Substitutions in a minibinder against a Quercus protein

A phenylalanine flanked by leucines on a target helix lay at the middle of the binding site, with polar and charged side chains around it. The target was a reverse transcriptase zinc-binding domain-containing protein from Quercus, possibly a single domain of it, and the binder was a three-helix design of 90 residues. All structures and binding outcomes were predictions, with no experimental measurements behind them.

Target sequence: MCLPKVKGGLGFRDLKTFNLALLAKQGWRLHTNTNSLVHRVLKAKYFSNSDFLNAEIGNKPSFAWRSIMSAKTIVQHGYRWEVEDGSAISIVHDKWMSQPSTFRITSIPHGIPIDARVSSLIDPQLGIWKLDLIQYYFNPIDALAILSIPISPRSPKDRVIWAYNPKGRFTVRSAYKLAHSLSPNLDQSETSNDQADRKFWKVLWSLNVPNKVKSFAWR

Starting binder sequence: MVTLEELLEGILRQSEKAEESSRKLVEAEARPDYDPEGRREAEKYTRILREMADLMKEYMKEIDRVEEDEEAEDKLDEKLLETNRRIIRL

Backbone model:
């Protein structure tokens, strides 16, 4: 699979980042808006048993699917869960903490099932955090962060929000800024060729590797 | 009021100009230090990049504004995919 042309220079790199932010808009819509024609078609072909963020590229992807999937990493870095009833959110795997850059717990809690949901930490009748449970199972940093998350006594359904906008709304500009921050190479004089573009794409793809593979979150 | 198509055409036109100017700058770098034509080309390259960045900002603002129109959702998806096809062909 070859792109028609890979160009050097600062303007070409900015244009690629611009395009990635636009594709991230489409990825965001695939994850959050299930009523569109594009969603129904792509879900049926490529992620029928999952949502967009857990989709795999598959065999023989169409141009449209490859293109949107190339921006998946931006969507993965920029989303987080806003906790309400906690029933949709995995404690270990999902981004539900308020702290940037990972938005995840910093270590796997001992004694909690790996597939446990955030709702197991919330008293369903009072709509408050189970203080003693959280302090027992989580390290002090995570426990403090969890207890600081506001939750509603009415417990509406959890929702996915865009972390890089104060109102949680996806904007292409905020995705563009995020995509720039994910670029590993800021030195223009050394990166104006095809090799630099491939290196950028390699780094962008490597950010999809789960944190536990690198063991950086173990404390 | 400038349309999304007009903004995209402007972006792509500036991208072509930037590539052409970049090639001239590579050739000028190989020449002696006292090259006033190379300096003028460097200034031109900077102006091209600035204009392209301004057009991209306007495009991004317009895309975010258009998303508020629910009747345009399928059209927005089509425009984004078409924009991607054209940028990748560069």
């Amino acid at each position: 699979m070859c792109l028609p042309k890979v160009k050097g220079g600062l303007g070409f790199r900015d244009l690629k980042t611009f395009n990635l932010a636009l594709l991230a808009k489409q990825g965001w819509r695939l994850h959050t808006n299930t009523n569109s024609l594009v969603h129904r078609v792509l879900k049926a072909k490529y992620f029928s048993n999952s949502d967009f963020l857990n989709a795999e590229i598959g065999n023989k992807p169409s141009f449209a699917w490859r293109s949107i999937m190339s921006a998946k990493t931006i969507v993965q870095h920029g989303y987080r869960w806003e906790v309400e009833d906690g029933s949709a959110i995995s404690i270990v795997h999902d981004k539900w903490m308020s702290q940037p850059s990972t938005f995840r717990i910093t270590s796997i809690p001992h004694g909690i099932p790996i597939d446990a949901r955030v709702s197991s930490l919330i008293d369903p009748q009072l709509g408050i955090w189970k203080l003693d449970l959280i302090q027992y199972y989580f390290n002090p940093i995570d426990a403090l962060a969890i207890l600081s998350i506001p939750i509603s006594p009415r417990s509406p359904k959890d929702r996915v929000i865009w972390a890089y906008n104060p109102k949680g709304r996806f904007t292409v500009r905020s995705a563009y800024k995020l995509a720039h921050s994910l670029s590993p190479n800021l030195d223009q004089s050394e990166t104006s060729n095809d090799q630099a573009d491939r290196k950028f794409w390699k780094v962008l793809w490597s950010l999809n590797v789960p944190n536990k593979v690198k063991s950086f979150a173990w404390r | 009021m400038v349309t999304l198509e007009e903004l995209l055409e402007g972006i792509l036109r500036q991208s072509e100009k930037a590539e052409e100017s970049s090639r001239k700058l590579v050739e000028a770098e190989a020449r002696p230090d006292y090259d006033p034509e190379g300096r003028r080309e460097a200034e031109k390259y900077t102006r091209i990049l600035r204009e392209m960045a301004d057009l991209m900002k306007e495009y991004m603002k317009e895309i975010d504004r258009v998303e508020e129109d629910e009747e345009a959702e399928d059209k927005l998806d089509e425009k984004l995919l078409e924009t991607n096809r054209r940028i990748i062909r560069l």

Initially, binder I11, M56, Y59 and M60 surrounded that phenylalanine, target F18, while the binder's third helix lay against target N19, Q26 and F63. Each mutant was compared with its parent, the best design up to that point.

In silico, D to L at binder position 64 lowered affinity far below the parent's. D64 had rested against target T171 and V172 and hydrogen-bonded to the V172 backbone. A leucine side chain cannot make that bond, which may explain why no reliable complex was obtained.

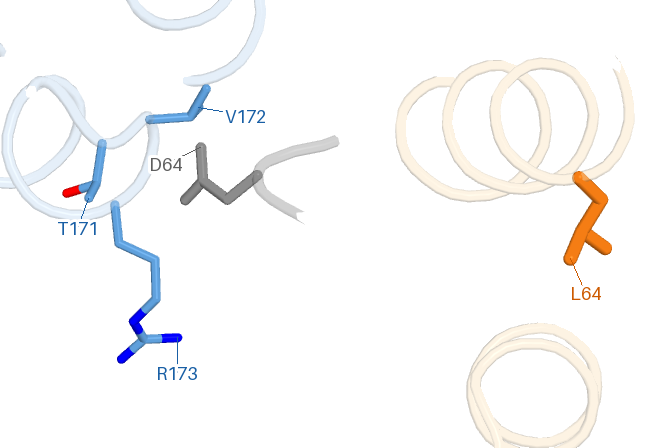
D to L at position 64, overlaid on the parent's pose, with the old side chain gray, the new one orange and target T171, V172 and R173 blue. Throughout, dashed lines are the polar contacts of just the one model drawn; the text counts only contacts that most of the models share.

For L to V at position 25 with E to L at position 29, the computed verdict was improved binding. Neither first-helix position had made steady contact before. The binder shifted, bringing its V25 and Y45 against target F200, while L29 still lacked a stable partner. The added hydrophobic contact may have helped, though neither substitution was isolated. Both were carried forward.

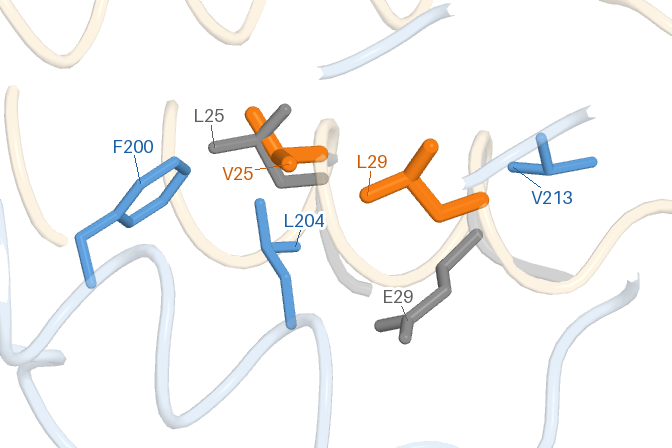
L to V at position 25 and E to L at position 29 near target F200, L204 and V213, with the parent overlaid on the new pose.

The predicted effect of L to A at position 29 was neither stronger nor weaker binding. Unlike the leucine, A29 touched target V203, and binder T46 and R50 reached target F216. These contacts brought no evident advantage, and L29 was retained.

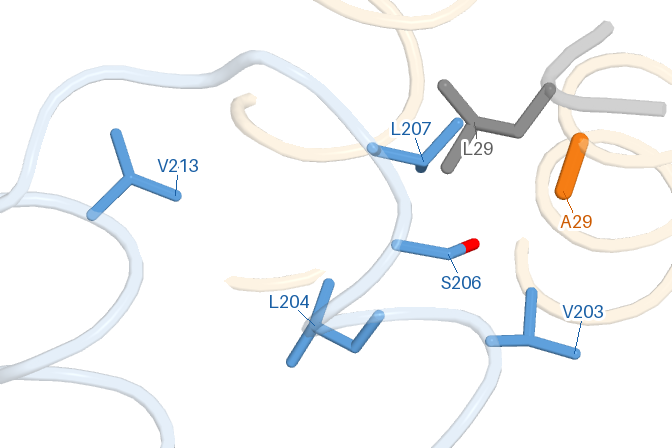
L to A at position 29, near target V203, L204 and L207.

What Y to F at position 34 and E to D at position 70 produced was much weaker predicted binding. Binder E70, on the third helix, had hydrogen-bonded to target N33 and the S36 backbone. In a different pose, the shorter D70 paired with target K25 and R169, and the previously unengaged loop position 34 met target F216. Either substitution could have disfavored the parent's arrangement, and neither was kept.

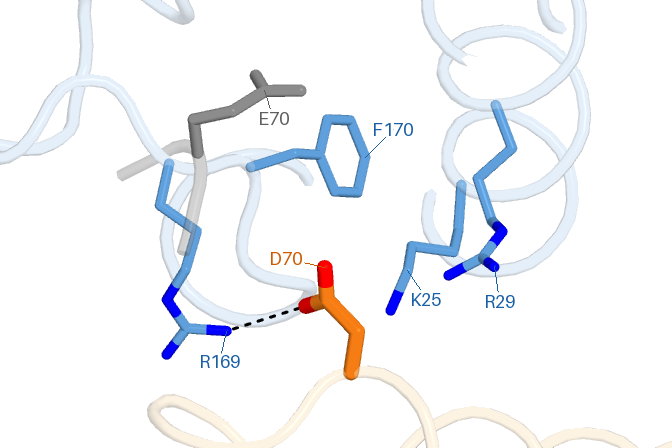
E to D at position 70 near target K25, R29 and R169, with the parent overlaid on the new pose.

With S to G at position 22, modelled binding improved. This first-helix serine had only grazed target V6, and the glycine only grazed target F200, so the contacts did not explain the gain. G22 became part of the parent.

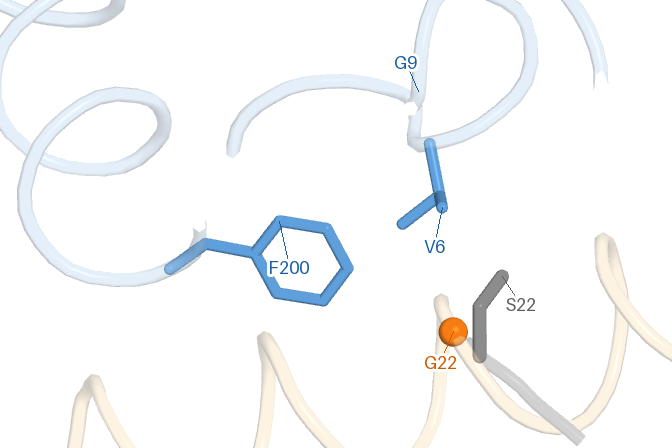
S to G at position 22, near target V6, G9 and F200.

The expected effect of D to W at position 64 on affinity was severely detrimental. In this parent, D64 hydrogen-bonded to the backbones of target V172 and R173 and formed a salt bridge with R173. Tryptophan, like leucine, left the binder without a dependable placement, suggesting that this spot suited a small acidic group better than a hydrophobic one.

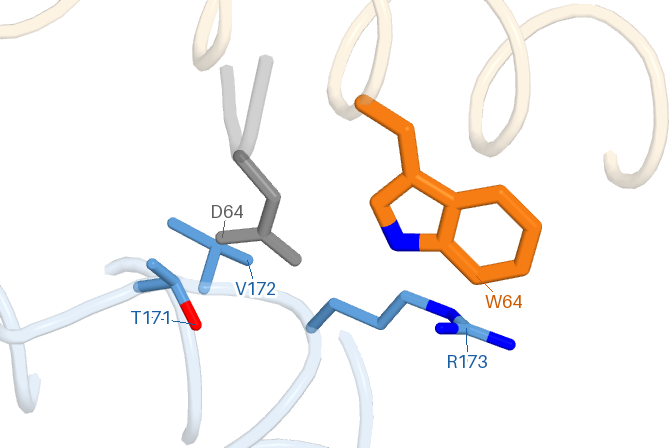
D to W at position 64, near target T171, V172 and R173.

Computed affinity fell steeply with T to L at position 46 and M to D at position 60. Binder T46 had no steady contact, whereas M60, further along the second helix, lay among target F18, V172, R173 and Y176. The mutant could not be placed with confidence. Burying a carboxylate in that largely nonpolar patch was the likelier cause, although the substitutions were not separated.

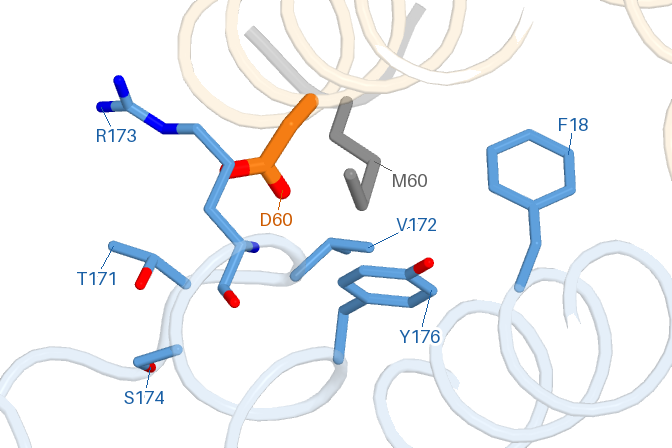
M to D at position 60, overlaid on the parent's pose, near target F18, V172, R173 and Y176.

For Y to N at position 59 with E to D at position 67, the predicted verdict was far worse binding. Binder Y59 had covered target F18 and L22, while loop residue E67 had no persistent partner in this parent. No convincing pose emerged, plausibly because a small amide could not replace the aromatic ring, though D67 may have contributed.

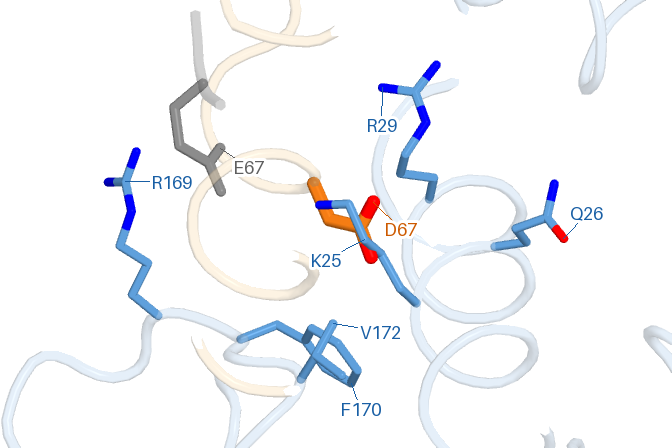
E to D at position 67, overlaid on the parent's pose, near target K25, R29 and R169.

The predicted result of K to P at position 61 and N to M at position 84 was weaker binding. Binder N84 had hydrogen-bonded to target N19 and S67, whereas M84 lay against target F200 in a different pose. P61 lacked the lysine's glancing contact with target R173. Both the lost hydrogen bonds and a proline within the second helix were plausible causes.

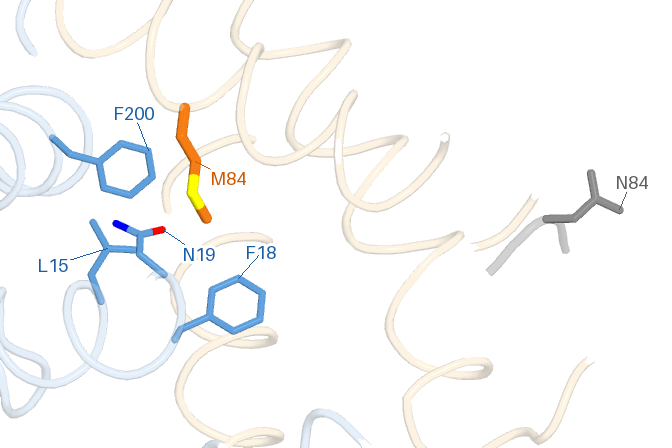
N to M at position 84 near target L15, N19 and F200, with the parent overlaid on the new pose.

M to Y at position 56 was predicted to produce much weaker binding. Binder M56 had fitted against target D14, L15 and F18, and the mutant had no well-defined bound position. The rigid ring was probably too bulky for this central space.

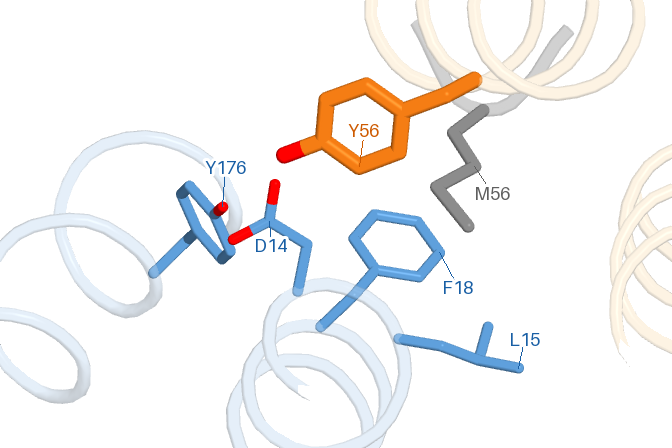
M to Y at position 56, near target D14, L15, F18 and Y176.

With E to W at position 43 and M to I at position 56, modelled binding suffered greatly. Position 43 made no steady contact in either form. I56 kept target L15 and F18 but lost D14, and although binder A18 gained target F12, binder E70 lost its hydrogen bonds. Hydrophobicity alone seemed insufficient at position 56, where a shorter, branched chain may have fitted poorly, but an effect of W43 was not excluded.

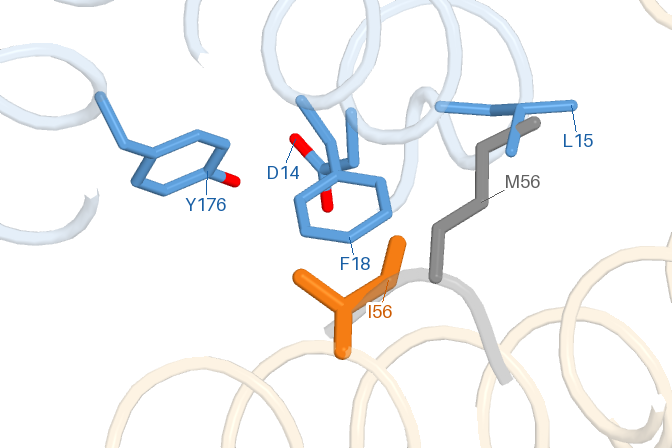
M to I at position 56, near target D14, L15, F18 and Y176.

The expected effect of E to D at position 19 with M to K at position 56 was detrimental to affinity. Binder E19 had hydrogen-bonded to the backbone of target K7, whereas D19 merely brushed target G8 through F12. K56 kept target F18, formed a salt bridge with D14 and hydrogen-bonded to Y176, but lost L15, and binder D64 lost its salt bridge to target R173. The penalty was smaller than in the other position 56 mutants, perhaps because lysine is unbranched and flexible like methionine.

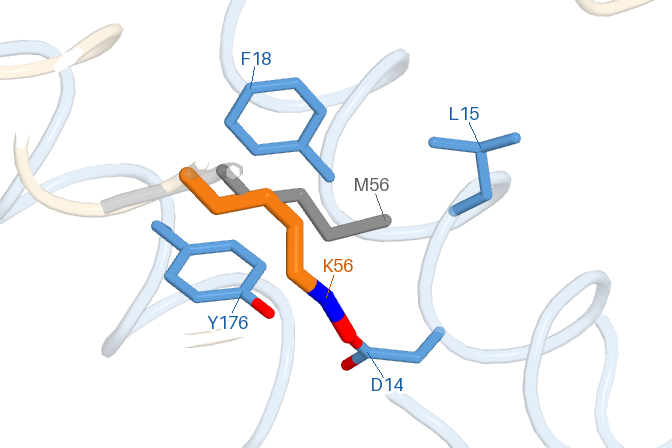
M to K at position 56, near target D14, L15, F18 and Y176.

In silico, affinity declined with E to M at position 43 and E to K at position 70. Position 43 remained unengaged, and K70 lost the glutamate's hydrogen bonds to target N33 and S36. Salt bridges from binder E73 to target K25 and from binder D74 to target R29 also disappeared, though E73 gained a backbone hydrogen bond to R29. Added positive charge near these basic target residues may have been responsible. The parent was retained.

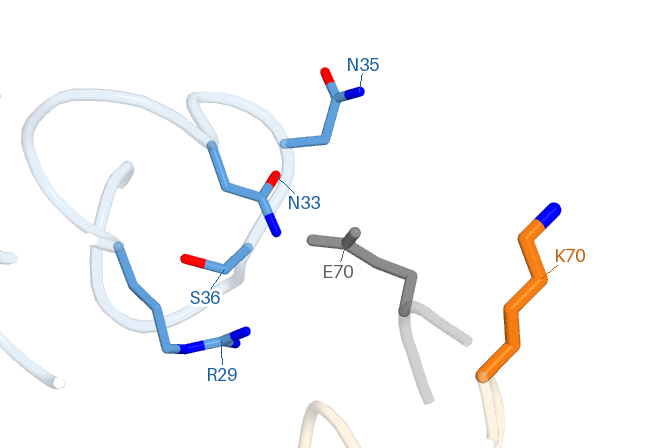
E to K at position 70, near target R29, N33 and S36.

For L to V at position 49, the computed verdict was steady binding. The smaller second-helix residue kept target L10 and added G11. Elsewhere, binder E43 reached target L207, and binder E70 lost its bond to the target S36 backbone. Either aliphatic side chain appeared adequate, and L49 stayed.

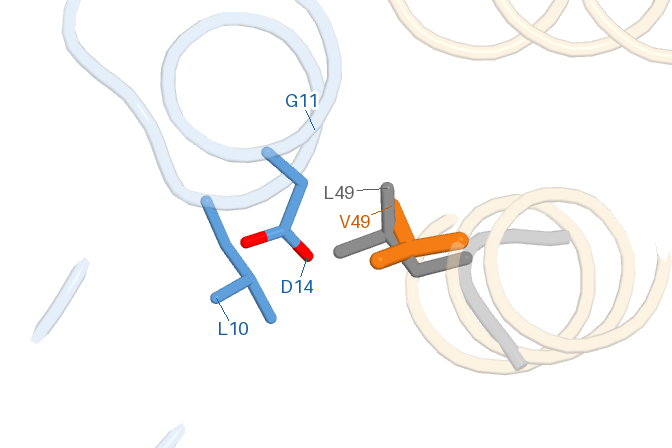
L to V at position 49, near target L10, G11 and D14.

The likely effect of I to D at position 63 with D to Q at position 74 was stronger predicted binding. Binder I63 had simply leaned on target K25 and V172. D63 stayed against V172, hydrogen-bonded to its backbone in place of binder D64 and formed a salt bridge with K25. Q74 gave up the salt bridge to target R29, while binder L8, A18 and Y59 gained target L22, F12 and V172, respectively. The fit of a carboxylate between a lysine and a backbone amide offered an explanation, although D63 was not tested alone. Both substitutions were carried forward.

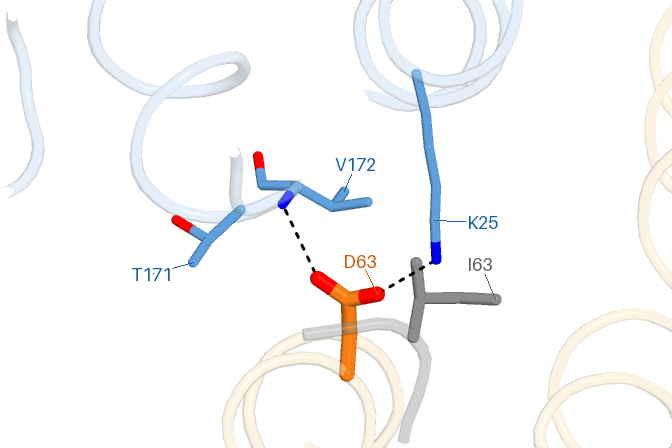
I to D at position 63 near target K25, T171 and V172, with the parent overlaid on the new pose.

What E to Y at position 19 and D to L at position 77 produced was far weaker modelled binding. Y19 lost the glutamate's contact with target F12. Binder D77 had formed a salt bridge with target R29 and a backbone hydrogen bond to Q26, whereas L77 only rested against target L22 and Q26. The binder shifted, gaining second-helix contacts but losing those of its L8, A18 and V26. Either substitution could have driven the decline, and neither was kept.

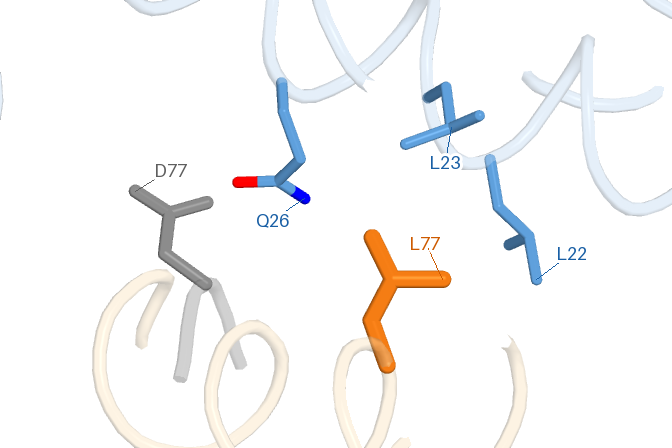
D to L at position 77 near target L22, L23 and Q26, with the parent overlaid on the new pose.

The best design therefore differed from the start by G22, V25, L29, D63 and Q74. It was predicted to bind far better, with a confidently modelled interface.

Final binder sequence: MVTLEELLEGILRQSEKAEESGRKVVEALARPDYDPEGRREAEKYTRILREMADLMKEYMKEDDRVEEDEEAEQKLDEKLLETNRRIIRL

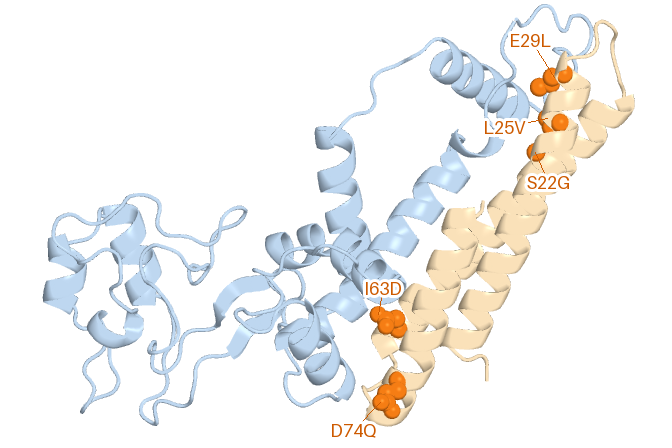
The whole final complex, with the target pale blue, the binder pale orange and side chains that differ from the start as orange spheres.

Overall, the predictions favored a hydrophobic center over target L15, F18 and L22, with flexible methionines at binder positions 56 and 60 and an aromatic ring at 59. Around it they favored aspartates at 63, 64 and 77, facing target K25, R173 and R29, respectively, and a hydrogen-bonding asparagine at 84 for target N19 and S67. Binder L29, Y45 and L49 extended the nonpolar surface to target F200, W201 and L204, and smaller residues at 29 and 49 had been tolerated in earlier parents. Single substitutions argued most directly against a bulky ring at 56 and hydrophobic residues at 64. Paired substitutions argued, less certainly, against branching at 56, charge at 56 or 60, a small polar residue at 59, proline at 61, replacing the glutamates at 19 and 70, and nonpolar side chains at 77 or 84.